# Fitting a β-sheet minibinder to a bacterial four-helix bundle protein

The site on this bacterial four-helix bundle protein poses a mixed chemical problem. Along one helix, small residues and tyrosines offer surface to bury, while nearby lysines and an arginine need water or polar partners. An 87-residue minibinder has to accommodate both. All structures and outcomes here are computed predictions, not measurements.

Target sequence: MGYRSFEELEVYKAAREFRKKIYQLINKLPPEEKYSLDGQMRRAALSLTNNIGEGHGRYHYQENIQFCRISRGSLMELIDDLNVCIDEEYFSENYLEKLKEEGYTVNKILNGYIAYLEKRKNQHNKSTKST

Starting binder: DDENEFRLIFLQPIDEEDEDTYSIAFINEKSDTVLIVDFDGEYVEKVIEKLEELDLDELDADELIEKFKEILGDDFTIYKVDYDFEF

Backbone model:
């Protein structure tokens, strides 16, 4: 099986940069969130990038798509966690809204990648003569 | 923003085994479309060099395609994919 590093995917780079900003935010959460929001956000942030990488390592386009969808779910979780930060007033609302916009930008790139994979899946299915 | 907002999604081989064909894809955030360009892998270094020169914020789709014609001639295939985003 051929191999190309997922680290060079622009969708991965964008997700990684967002993850870095999420980690910077997590490190500044108040102590009462140590076993709550902190842990949830760390898991979602890791899932965001890990699933892009795992999908890229799969042979079948449909598997790659499914992992990218899991990543997208984690991204939405992180965006809502930022809403929690807004509601609790942990950081300035302007800062948090800008970070949410960065998350939505990653979401658009990820949706574009999924669309590409779906296009390739459909092309592959036609060339193999089976439905 | 006032201009086309192309963002690179990826540059990768279509088939990792032999690298005969590469694909490069851009999303246009204003139109919610993906522009996909397939090209012969022998051009990959030229495509990378061209990307380093381009200002994607300043180009519309026709201009971007013309930039690829400058280095690929007629030796590429273009697809546009429109999207309904889930969530």

The starting binder lays its sheet across the helix bearing target G112 and Y116, with its first strand also running beside target E10. Substitutions always refer to the binder, and each design is built from and compared with the current lead, initially the starting sequence.

## 1. Positions 34 and 86

V34I with E86D ranks lower. Binder V34, in strand 3, rests against target G112, while loop residue E86 only grazes target R72. Isoleucine may crowd the close approach that glycine allows, but the variant has no reliable binding pose in which to check this.

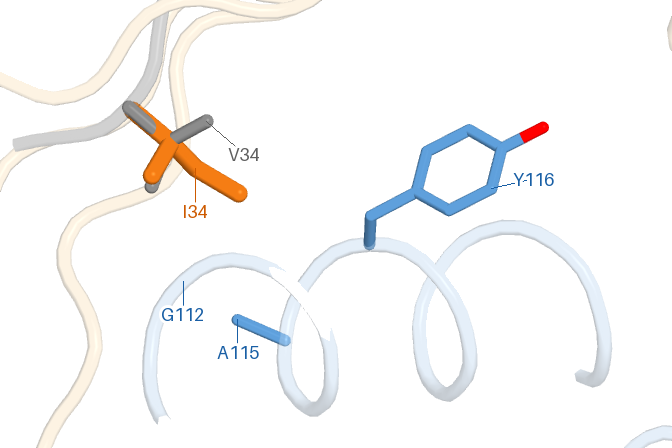
V34I near target G112, A115 and Y116, with the old side chain gray, the new one orange and target residues blue. Dashes in these pictures mark polar contacts in a single prediction; the text counts only contacts that most of the models share.

## 2. Positions 8, 11 and 12

L8V, L11D and Q12L together come out behind in the prediction. In strand 1, binder L8 touches target E10, L11 has no lasting partner, and Q12 hydrogen-bonds to target H56. Leucine cannot supply that side-chain bond, though the model's uncertain placement of the binder leaves the cause open.

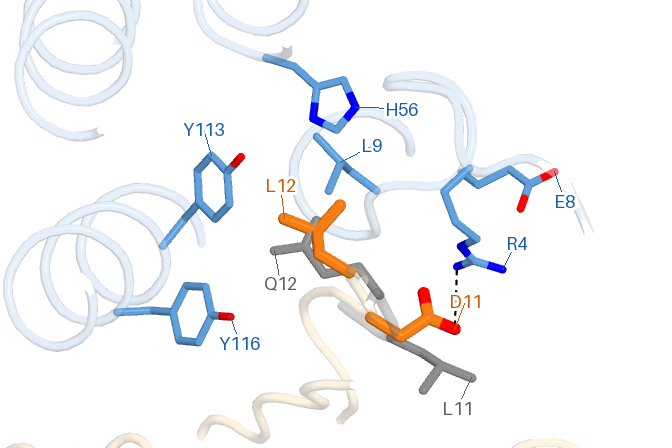
Q12L and L11D with target R4, E8, L9, H56, Y113 and Y116.

## 3. Positions 10, 12 and 85

The design carrying F10Y, Q12V and F85T is predicted to bind worse. Binder F10 lies among target L9, Y113 and Y116, where an added hydroxyl could be costly to bury. Valine gives up the bond to target H56, and threonine shrinks the loop residue touching target N111. No dependable pose emerges.

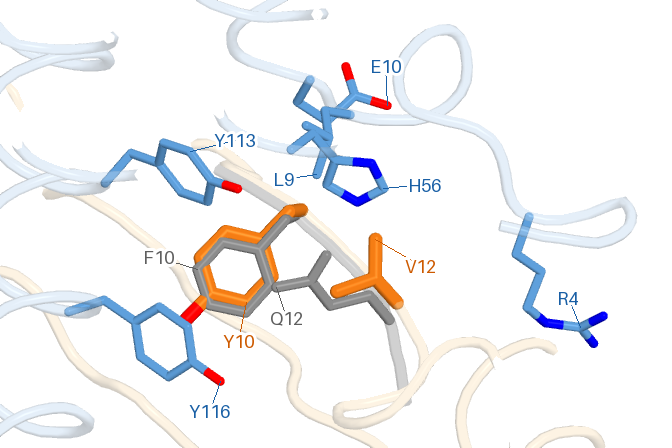
F10Y and Q12V with target R4, L9, E10, H56, Y113 and Y116.

## 4. Positions 9, 38 and 81

Combining I9V, D38E and V81I is inferior by the score. Binder I9 contacts target G112 and Y113, and its backbone hydrogen-bonds to target E10 and V11. Binder D38 forms a salt bridge with target R120, and V81 meets target K119. Each substitution adds or removes just one carbon, yet the binder is no longer placed with confidence.

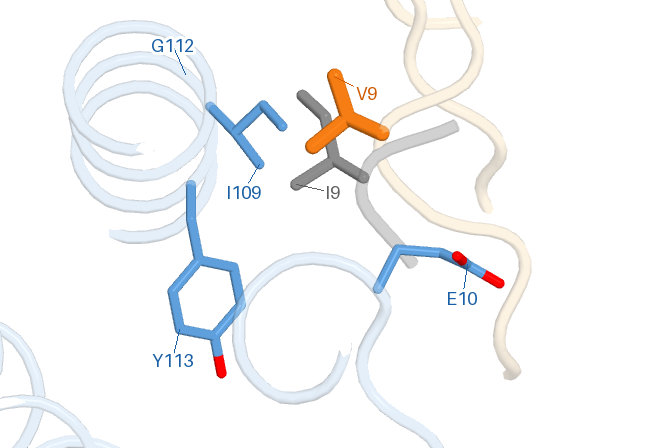
I9V beside target E10, I109, G112 and Y113.

## 5. Positions 11, 23, 27 and 38

L11W, S23E, I27Q and D38W are predicted to be damaging as a set. Binder S23 and D38, on adjacent strands, both engage target R120. Tryptophan at 38 removes the charge pairing, and glutamate at 23 may overreach. The other two positions had little target contact, and the new arrangement is unresolved.

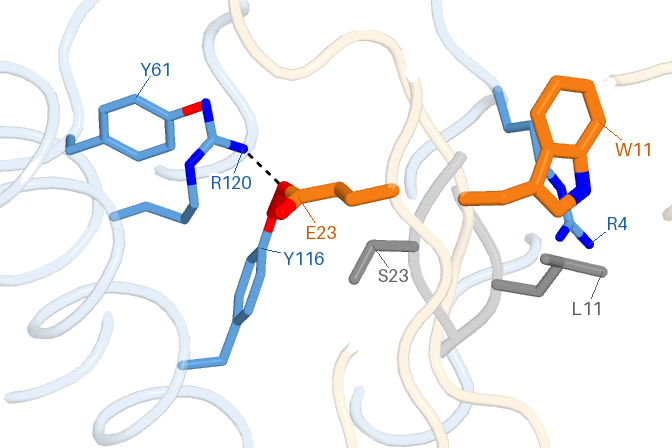
S23E and L11W with target R4, Y61, Y116 and R120.

## 6. Positions 13, 14, 81 and 85

With P13A, I14V, V81A and F85L, the binder ranks lower. The original residues touch target R4, R120, K119 and N111, respectively. Every replacement is smaller, so lost nonpolar contact is a plausible cost, although no trustworthy pose confirms it.

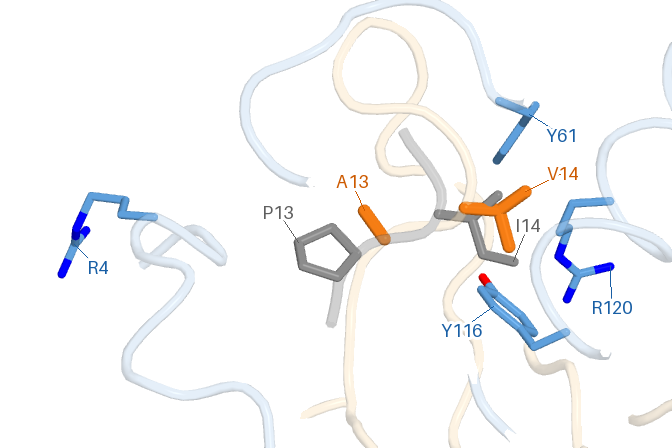
I14V and P13A with target R4, Y61, Y116 and R120.

## 7. Positions 17, 38 and 86

E17Q, D38Y and E86D leave the design behind the current lead in the prediction. Binder loop residues E17 and E86 have little or no hold on the target. Suspicion therefore falls on D38Y, which removes the charge facing target R120, but the docking is too uncertain to say more.

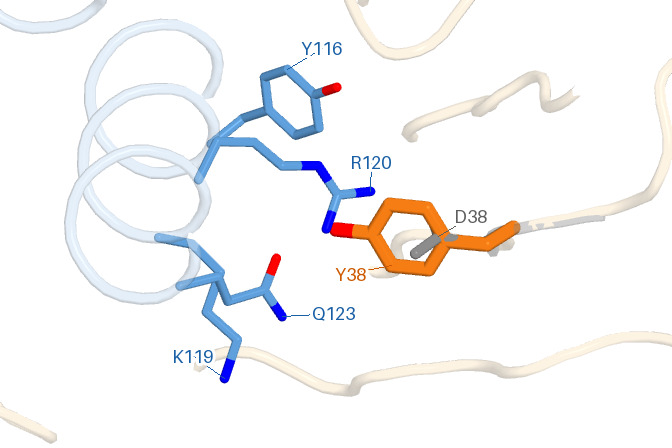
D38Y, with the variant laid onto the earlier design's pose, near target Y116, K119, R120 and Q123.

## 8. Positions 38, 85 and 86

The combination of D38A, F85H and E86P is predicted to bind worse. Alanine cannot pair with target R120, histidine is more polar than the ring that met target N111, and proline constrains the binder's tail. Again the pose is unreliable. Replacements of D38 large and small have now accompanied losses, always alongside other substitutions.

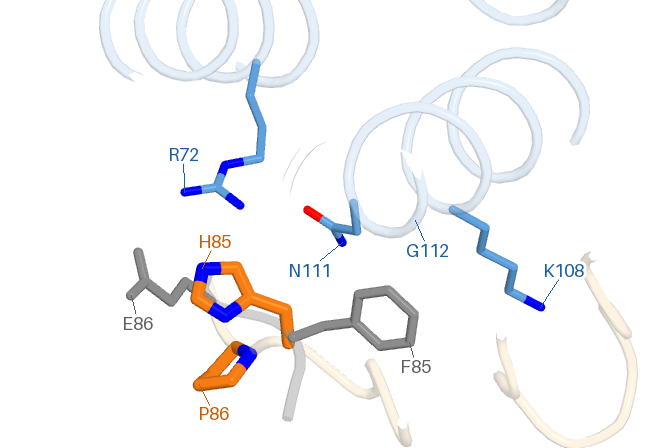
F85H and E86P with target R72, K108, N111 and G112.

## 9. Positions 12, 13, 85 and 86

Q12A, P13A, F85R and E86K rank below the current lead. The alanines remove the side chains that met target H56 and R4, while the tail gains positive charge near target N111 and R72. Either change could matter, and the model settles on no clear complex.

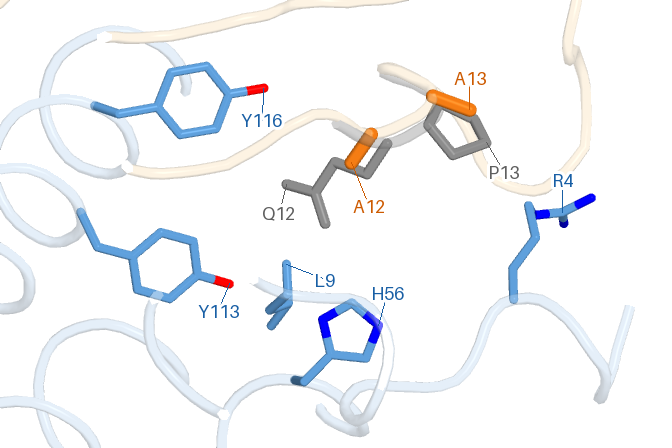
Q12A and P13A with target R4, L9, H56, Y113 and Y116.

## 10. Positions 7, 9, 37 and 83

R7K, I9L, V37I and Y83F together rank higher, and all four carry forward into the current lead. Binder K7 loses arginine's contacts with target T105 and I109. Binder L9 keeps only the backbone pairing with target E10, and I37 stays off the interface. F83 covers target N111, G112 and A115 as tyrosine did, so the hydroxyl seems dispensable.

Elsewhere, binder I14 gains a backbone hydrogen bond to target Y61, and V81 reaches target A115. The sheet may be seated better, but the substituted residues' own contacts do not explain the gain.

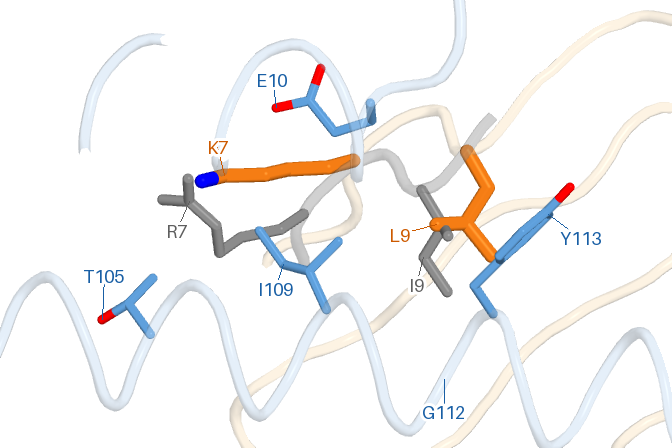
I9L and R7K with target E10, T105, I109, G112 and Y113.

## 11. Positions 8, 10 and 27

L8Q, F10W and I27V come out far behind in the prediction. Binder L8 only skims target E10, whereas F10 sits against target L9, Y113 and Y116, and I27 against target I109. Tryptophan may be too bulky and valine too short, though there is no credible pose to test either idea.

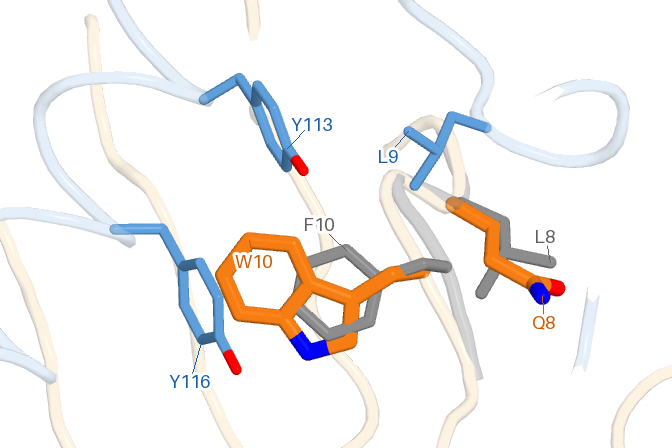
F10W and L8Q, with the variant laid onto the earlier design's pose, near target L9, Y113 and Y116.

## 12. Positions 10, 11 and 85

F10L, L11I and F85K are predicted to bind far better, and this design becomes the current lead. Binder L10 retains phenylalanine's partners, target L9, Y113 and Y116, and binder S23 now also touches target Y116. At position 11, a backbone bond to target R4 gives way to contact with target Y3. K85 relinquishes the ring's contacts with target N107, K108 and N111.

Leucine may fit beside the tyrosines more easily than any ring tried, but the credit belongs to the group.

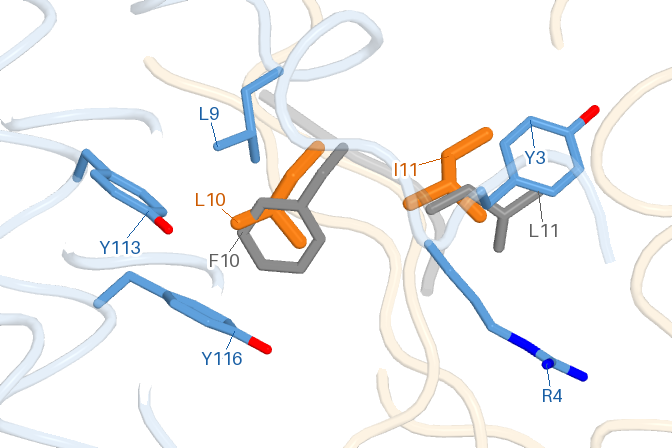
F10L and L11I with target Y3, R4, L9, Y113 and Y116.

## 13. Positions 9, 11 and 27

The set L9Y, I11L and I27V ranks far lower. Binder L9 lies against target Y113 while pairing its backbone with target E10, a spot where tyrosine may not fit. The other substitutions alter side chains touching target Y3 and I109. The pose becomes indeterminate, and since I27V appears in both this loss and design 11, it is also suspect.

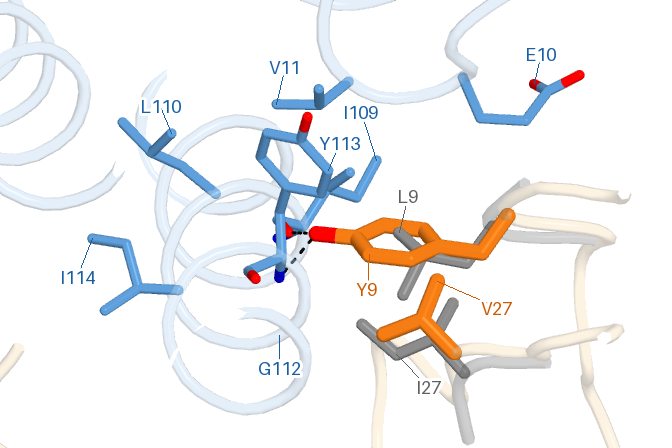
L9Y and I27V with target E10, V11, I109, L110, G112, Y113 and I114.

## 14. Positions 29 and 48

E29T with I48T is superior by the score, and both join the current lead. Binder T29, in a loop, keeps the backbone hydrogen bond to target K108 and adds close contact with that lysine. T48, in the binder's first helix, drops isoleucine's contact with target Y3.

Binder K7 and L9 gain contact with target I109 and G112, respectively. The backbone pairing with target E10 disappears, as do the contacts of binder I11 with target Y3 and binder S23 with target Y116. This suggests a worthwhile shift toward the helix around target G112.

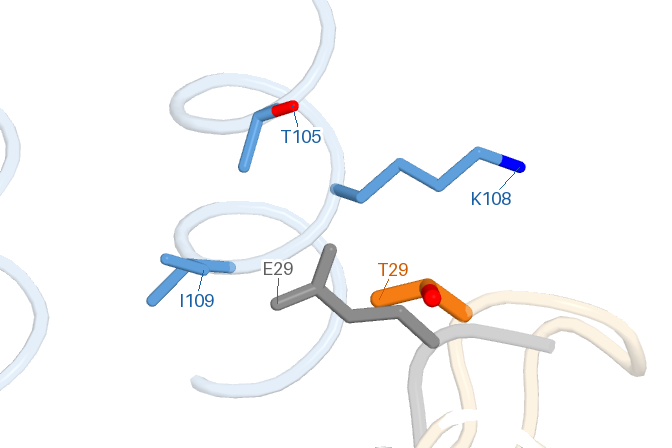
E29T beside target T105, K108 and I109.

## 15. Positions 7, 9 and 22

K7M, L9A and Y22F are predicted to be highly damaging together. Binder M7 touches target T105 as well as I109, and F22 loses a faint contact with target M1. Binder A9 no longer reaches target G112 or Y113, probably leaving a central gap. New contacts elsewhere, including a salt bridge from binder E19 to target R4, do not compensate.

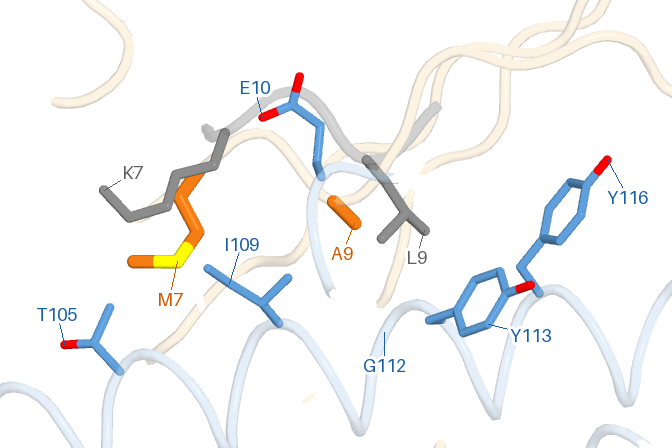
L9A and K7M with target E10, T105, I109, G112, Y113 and Y116.

## 16. Positions 10, 12, 16 and 29

L10I, Q12I, E16N and T29E rank lower. Binder I10 keeps target Y113 and Y116 and adds target L9, while E29 holds target K108 much as threonine did. Positions 12 and 16 remain marginal. Binder S23 and A25 gain contact with target Y116, and K7 loses target I109. These contacts offer no clear explanation for the decline.

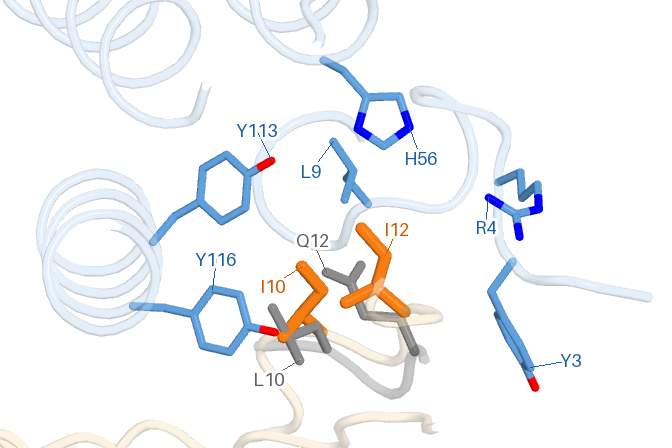
L10I and Q12I with target Y3, R4, L9, H56, Y113 and Y116.

## 17. Positions 8 and 84

L8I and D84S are predicted to be tolerated, ranking about level with the current lead, and are not retained. Binder I8 touches target E10 more lightly than leucine, and position 84 stays clear of the target. Binder L9 regains its backbone bond to target E10 but loses target G112, one of several exchanges that appear to cancel.

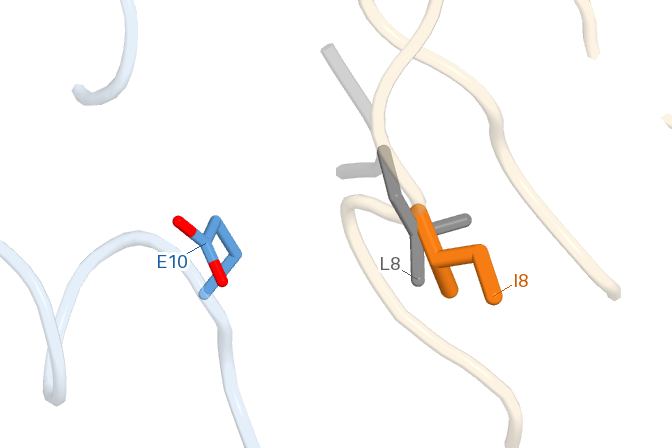
L8I beside target E10.

## What the predictions favor at this site

Design 14 is the best overall, ranking far above the start with a confidently modelled interface. It carries R7K, I9L, F10L, L11I, E29T, V37I, I48T, Y83F and F85K.

Final binder: DDENEFKLLLIQPIDEEDEDTYSIAFINTKSDTVLIIDFDGEYVEKVTEKLEELDLDELDADELIEKFKEILGDDFTIYKVDFDKEF

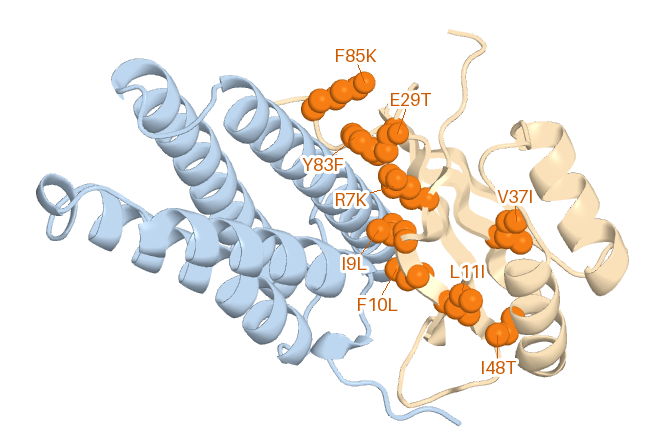
The whole final complex, with the target pale blue, the binder pale orange and side chains that differ from the start as orange spheres.

The predictions favor medium-sized nonpolar side chains over target G112, Y113 and Y116, especially leucines at binder positions 9 and 10. Binder I27, V34, I36, V81 and F83 extend that cover along the helix from target K108 to K119.

Polar partners border this patch. Binder S23 and D38 engage target R120, with I14 alongside. Binder T29 and D32 hold target K108, and Y79 hydrogen-bonds to target Q123. The backbone pairing with target E10 and the ring at binder position 85 appear dispensable.

The predictions argue against alanine, valine or tyrosine at binder position 9, larger rings at 10, shortening I27 and replacing D38, even with glutamate. Because every substitution was tested with others, these preferences remain inferences about predicted binding.